Side-chain swaps in a minibinder against a MarR-type protein

The target was an HTH marR-type domain-containing protein from Chloroflexota.

Target sequence: MSSDSTSFSESSRRAFGQIIHLSMRNFWHFTREQGLSMAQIIALRQLYHQGEAGGCSVSHIGERLGVTNAAVSQSLDKLVHQGLVERKENPHDRRSKQISLTLEGEKMLKKSMRVQRSWIDELSTKLSVEEQAQIESAFRLLSKKINEME

Starting binder: GLERQKRGVEASIRVVQAKAKVARDARARVEARGNGPEVRKEVARIERVEFPLAFTLMLLLDRLHELEQALA

A model of the two together, with the target as the first chain:
Amino acid sequence: MSSDSTSFSESSRRAFGQIIHLSMRNFWHFTREQGLSMAQIIALRQLYHQGEAGGCSVSHIGERLGVTNAAVSQSLDKLVHQGLVERKENPHDRRSKQISLTLEGEKMLKKSMRVQRSWIDELSTKLSVEEQAQIESAFRLLSKKINEME
Amino acid sequence: GLERQKRGVEASIRVVQAKAKVARDARARVEARGNGPEVRKEVARIERVEFPLAFTLMLLLDRLHELEQALA
């Protein structure tokens, strides 16, 4: 076997595993601290993605989560009670309710995104400028090569 | 290109959703037995599988959004 090829594969898998672990660990602690389930966080993220469109439907969230509309409605009821989402009447169809983030819901979601990435900020304080440049160049090359695989 | 990447992400979402459903259904069956210590222990074991699947789904949905924006 080629030692260079095997070494790259092993180092890459280890680094990727470490990155995933750090991100997931931080996020796990965040969800438990806030008393939110992963389904609730995913619902909040879908609402954020729909931002300026004025929210989204229960069916859209259910499709993204891979769950029934009933399960989505239960999760949303809890989020409404927590003040993170609201149901609004669709001005063009009063029988259709749109689900959107409140201001508190947006703040919570932005905090969750910062927590997910917090290990990067900590790591950057431990790297020299030269080390940051090397890693940045490596990620740019990696992204370019991954895009070429499509 | 971007269209192929989107199709790949969508396929991955379907796989993860299916695996998450299996774990979720298993947990529900265990929870139907009651709320004793044995049940809570088994629920915890299943949740340790469920959480990474849900986390992966979240990342895939974020990526899908990015691809949808780039293709718009």

Every structure and outcome here came from computational prediction, and none from an experiment.

The first mutant combined Q to R at position 5 with H to Y at position 65, and in predicted binding it was a large step backward from the starting design. In that template, binder Q5 in the first helix lay against target E150, and binder H65 in the second helix lay against target H49. The mutant could not be placed reliably on the target, so neither new side chain could be assessed. Both swaps were dropped.

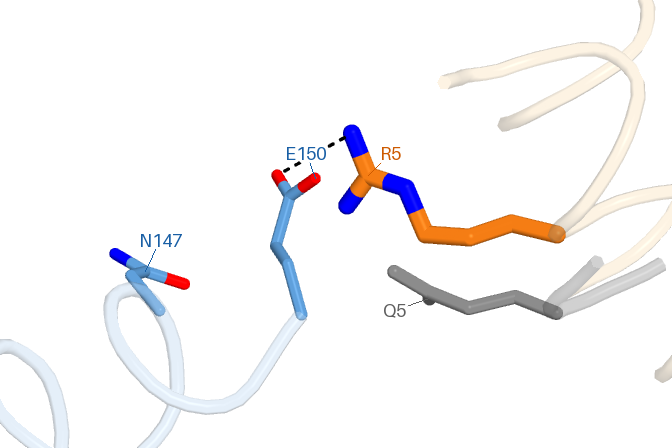
Q to R at binder position 5 is shown near target N147 and E150, with the old side chain gray, the new one orange and target residues blue. The close-ups each come from a single predicted structure, whose polar contacts are dashed; the discussion ignores those that don't recur across predictions.

With E to I at position 68, the modelled interaction was greatly weakened. Binder E68 had formed a salt bridge with target R64, which isoleucine, having no charge, could not replace. That loss may explain why no dependable binding geometry emerged. The template kept E68.

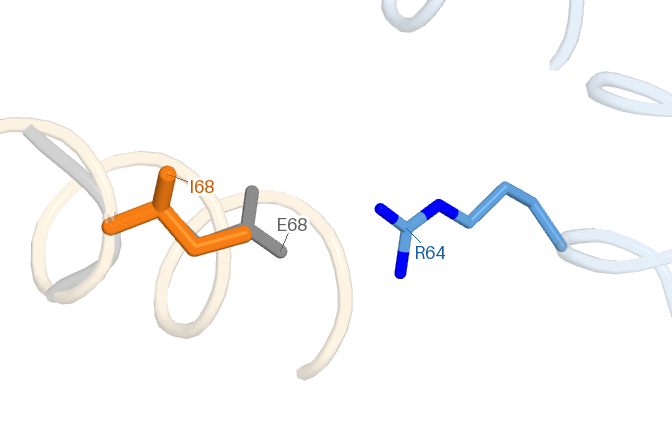
E to I at position 68 is shown near target R64, with the mutant laid onto the template's pose.

A mutant with F to L at position 51 and P to F at position 52 was predicted to bind about as well as the template. Binder F51 had rested against target M24, F27, W28 and M38, whereas the smaller leucine reached only W28 and M38. Binder F52 met target M24, as the proline had. This greasy patch apparently tolerated some rearrangement of nonpolar side chains, but the template stayed unchanged.

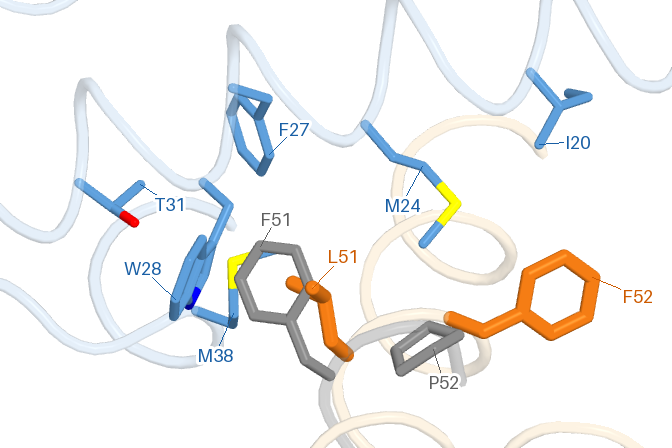
F to L at position 51 and P to F at position 52 are shown with target M24, F27, W28 and M38.

Introducing M to D at position 58 sharply lowered predicted binding. Binder M58 had nestled among target F27, M38, I42 and R45, and the mutant had no trustworthy placement. A short, charged aspartate would probably leave this largely nonpolar site unfilled and be costly to bury, even with an arginine nearby. M58 was retained.

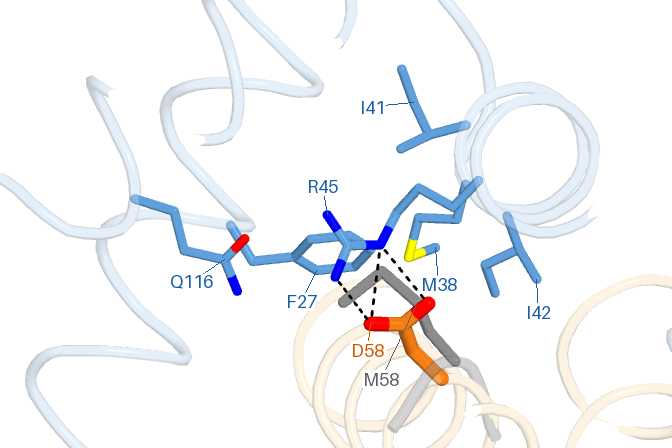
M to D at position 58 is shown among target F27, M38, I42 and R45.

Against the template, Q to N at position 5 together with D to Q at position 62 came out weaker in the prediction. Binder D62 had made a salt bridge with target R45 and a hydrogen bond with target H49, while the neutral Q62 held no lasting contact. Binder N5 only grazed target E150, which lost binder R4 and gained a salt bridge from binder R63. The missing charge at position 62 was a plausible cause, though the swaps were not separated. Neither was kept.

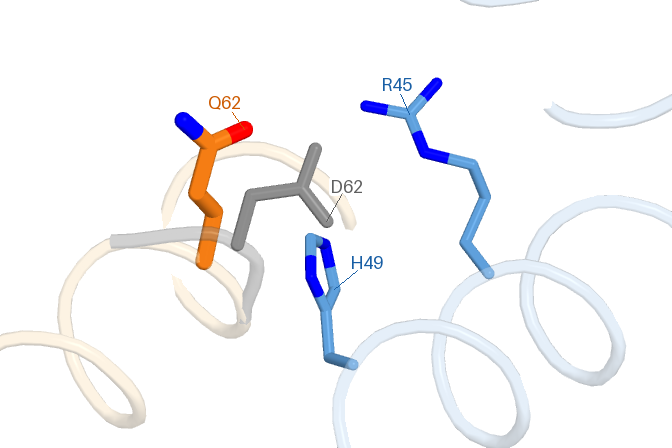
D to Q at position 62 is shown with target R45 and H49.

Pairing F to M at position 51 with F to R at position 55 made a much poorer predicted binder. Both phenylalanines had covered target M24, F27 and M38, with binder F51 also reaching target W28 and binder F55 reaching target S23. The mutant found no reliable fit and was discarded. A charge on this oily surface seemed the likelier problem, since position 51 had already accepted leucine.

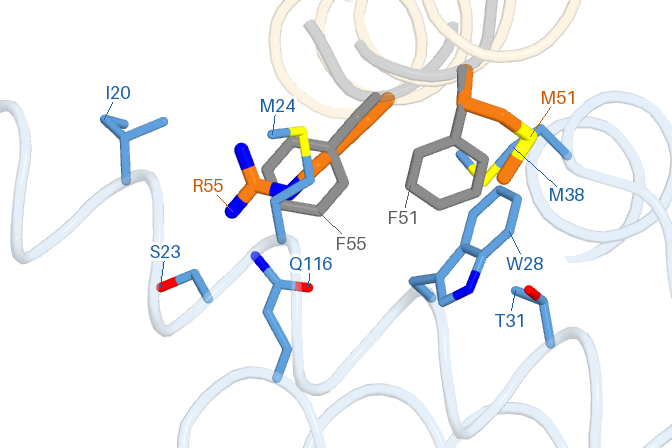
F to M at position 51 and F to R at position 55 are shown near target S23, M24, W28 and M38, with the mutant laid onto the template's pose.

In terms of predicted binding, L to I at position 64 was a major setback. Binder L64 had only brushed target R64, yet the mutant could not be docked with confidence. The contacts did not explain this, although isoleucine branches close to the backbone and may have suited the helix less well. The swap was not adopted.

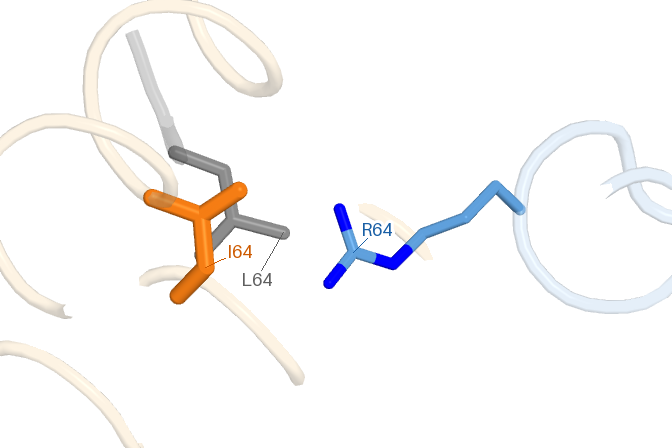
L to I at binder position 64 is shown beside target R64.

In the mutant with D to T at position 62, the computed interaction was much weaker, and its placement was uncertain. Threonine lacked the charge with which binder D62 had engaged target R45 beside H49. This single swap, in agreement with the earlier glutamine, suggested that polarity alone was not enough here. D62 stayed.

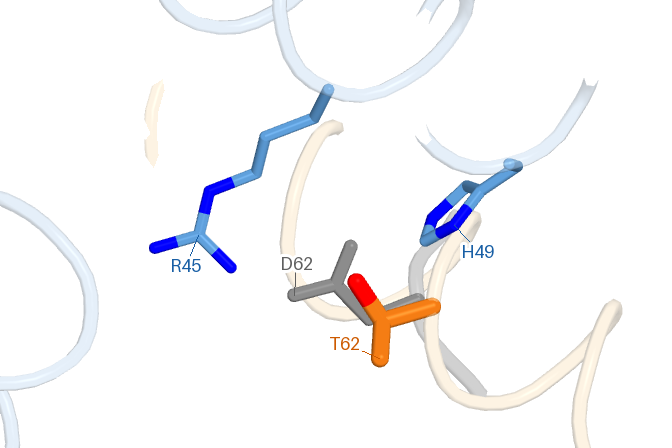
D to T at position 62 is shown near target R45 and H49, with the mutant laid onto the template's pose.

L to A at position 61 gave a binder expected to be far looser than the template. Binder L61 had leaned on target R64, whose long stem offers a nonpolar surface. Alanine was probably too small to do the same, and no convincing complex emerged. The leucine remained.

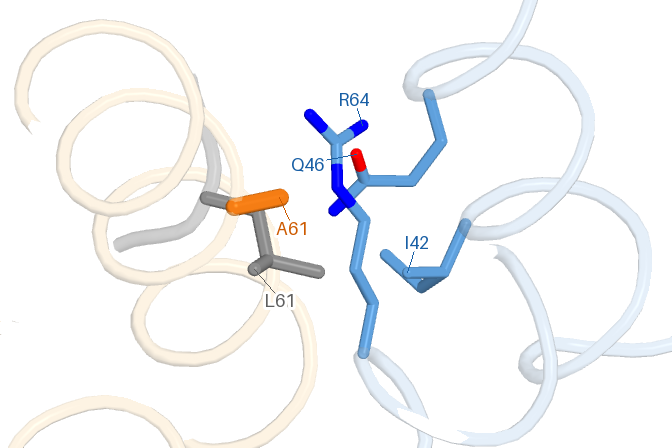
L to A at position 61 is shown near target I42, Q46 and R64.

Introducing V to P at position 39 and F to Y at position 55 raised predicted binding. Binder position 39 had no persistent target contact before or after. Binder Y55 kept the phenylalanine's contacts with target S23, M24, F27 and M38, while binder R4 lost its hold on target E150. The contacts offered no clear reason for the gain, and neither swap could be credited alone. This mutant became the template.

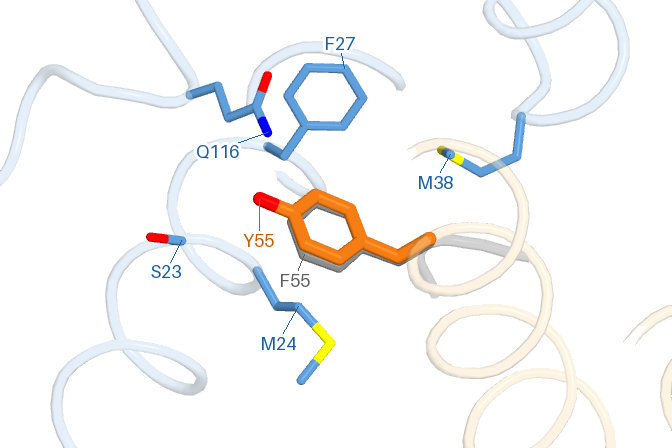
F to Y at position 55 is shown with target S23, M24, F27, M38 and Q116.

Compared with this new template, G to Y at position 1 plus L to N at position 61 was predicted to be far weaker. Binder Y1, at the chain's tip, skimmed target E150, which the glycine had not steadily reached. Binder L61 had touched target Q46 and R64. N61 lost Q46 but stayed against R64 and hydrogen-bonded to its backbone. As with alanine, losing nonpolar bulk may have been the cost, and both swaps were set aside.

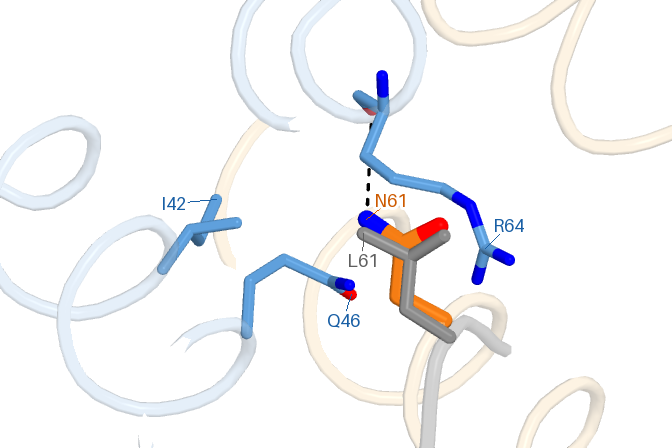
L to N at position 61 is shown with target I42, Q46 and R64.

A to G at position 54 with L to H at position 64 made a better predicted binder than the template. Binder A54 had sat against target M38, whereas G54 only lightly met M38 and I42. Binder H64 turned a faint contact with target R64 into a hydrogen bond. Elsewhere, binder Y55 gained a hydrogen bond to target S23, and binder L61 lost target Q46. The new bonds may have helped, or the glycine may have let the helix settle differently. Both swaps were carried forward.

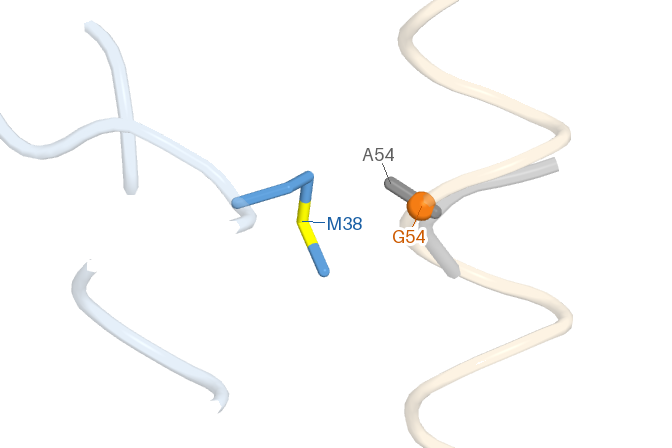
A to G at position 54 is shown beside target M38.

For predicted binding, R to M at position 4 with L to F at position 61 was a step backward. Binder position 4 made only marginal contact with target E150 either way. Binder F61 kept target R64 and added I42, but binder H64 lost its hydrogen bond, and binder Q17 no longer lay against target L65 and G66. The larger ring may have disturbed its neighbours, so the added contact came at a price. The template stood.

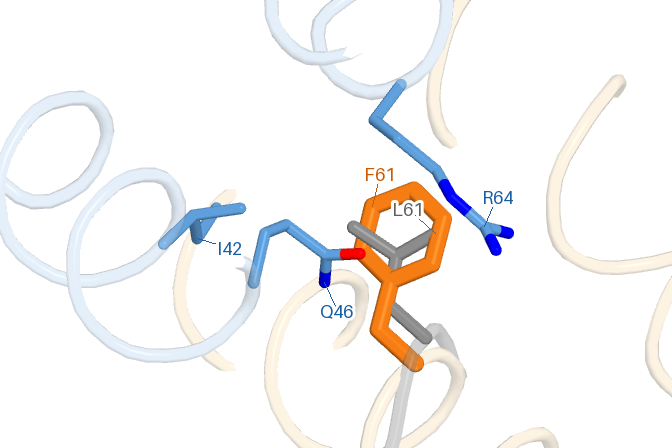
L to F at position 61 is shown with target I42, Q46 and R64.

With S to D at position 12 and H to Y at position 65, the modelled interaction was weakened. Binder position 12 stayed clear of the target. Binder Y65 lay against target H49, as the histidine had, and added a hydrogen bond to its backbone, while binder Y55 moved its hydrogen bond from target S23 to Q116. These contacts did not readily explain the decline. Both mutants carrying Y65 had fared worse, though each had a second swap. This pair was dropped.

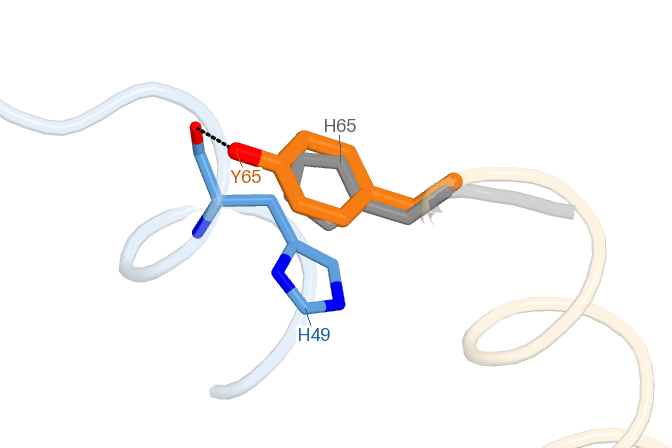
H to Y at position 65 is shown beside target H49.

P to M at position 52 gave a binder predicted to be tighter than the template. Both side chains made only glancing contact with target M24, but binder R48 now rested on target W28. Proline strains a helix, so removing it may have helped to position R48. Phenylalanine here had brought no net gain, though it had come with a swap at position 51 and in an earlier template. M52 joined the template.

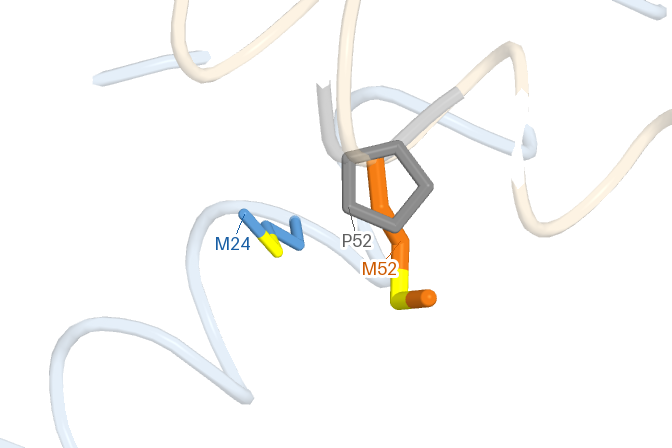
P to M at position 52 is shown near target M24.

Introducing Y to F at position 55 and H to L at position 64, both returns to the starting residues, left predicted binding about intact. Binder F55 still covered target S23, M24 and F27 without the hydrogen bond to S23, and binder L64 gave up the bond to target R64. Meanwhile, binder M52 settled against target M24, and binder E68 regained its salt bridge with target R64. The two hydrogen bonds therefore seemed replaceable, which hinted that P39 and G54 had contributed to the earlier gains. The template was retained.

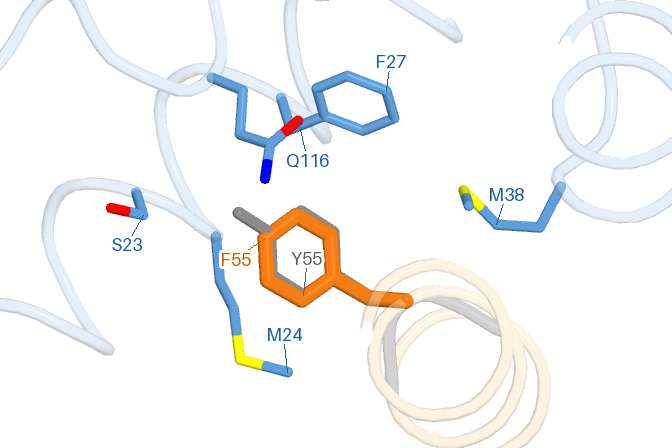
Y to F at position 55 is shown with target S23, M24, F27, M38 and Q116.

The best design overall was thus the template carrying P39, M52, G54, Y55 and H64. It was predicted to bind far better than the start, with a confidently modelled interface.

Final binder: GLERQKRGVEASIRVVQAKAKVARDARARVEARGNGPEPRKEVARIERVEFMLGYTLMLLLDRHHELEQALA

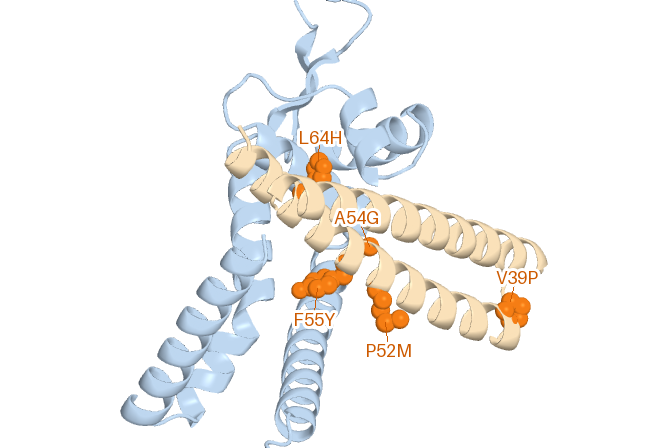
The whole final complex is shown with the target pale blue, the binder pale orange and the side chains that differ from the start as orange spheres.

The predictions favored a nonpolar face on the binder's second helix. Binder F51, an aromatic ring at position 55 and M58 covered the target patch around M24, F27, W28 and M38, with binder R48 also meeting W28 and binder L57 resting on target I42 and L65. Position 61 did best with leucine against target R64, and methionine was preferred to proline at position 52.

Around this core, the predictions favored an acidic binder D62 facing target R45 and H49, with binder H65 alongside. Binder Q17, never swapped, hydrogen-bonded to the target backbone at E63 and R64. Binder position 64 accepted histidine or leucine, and E68 was worth keeping, although its salt bridge came and went. The changes to avoid were charges in the nonpolar core, neutral residues at position 62, isoleucine at positions 64 or 68 and, less certainly, tyrosine at position 65.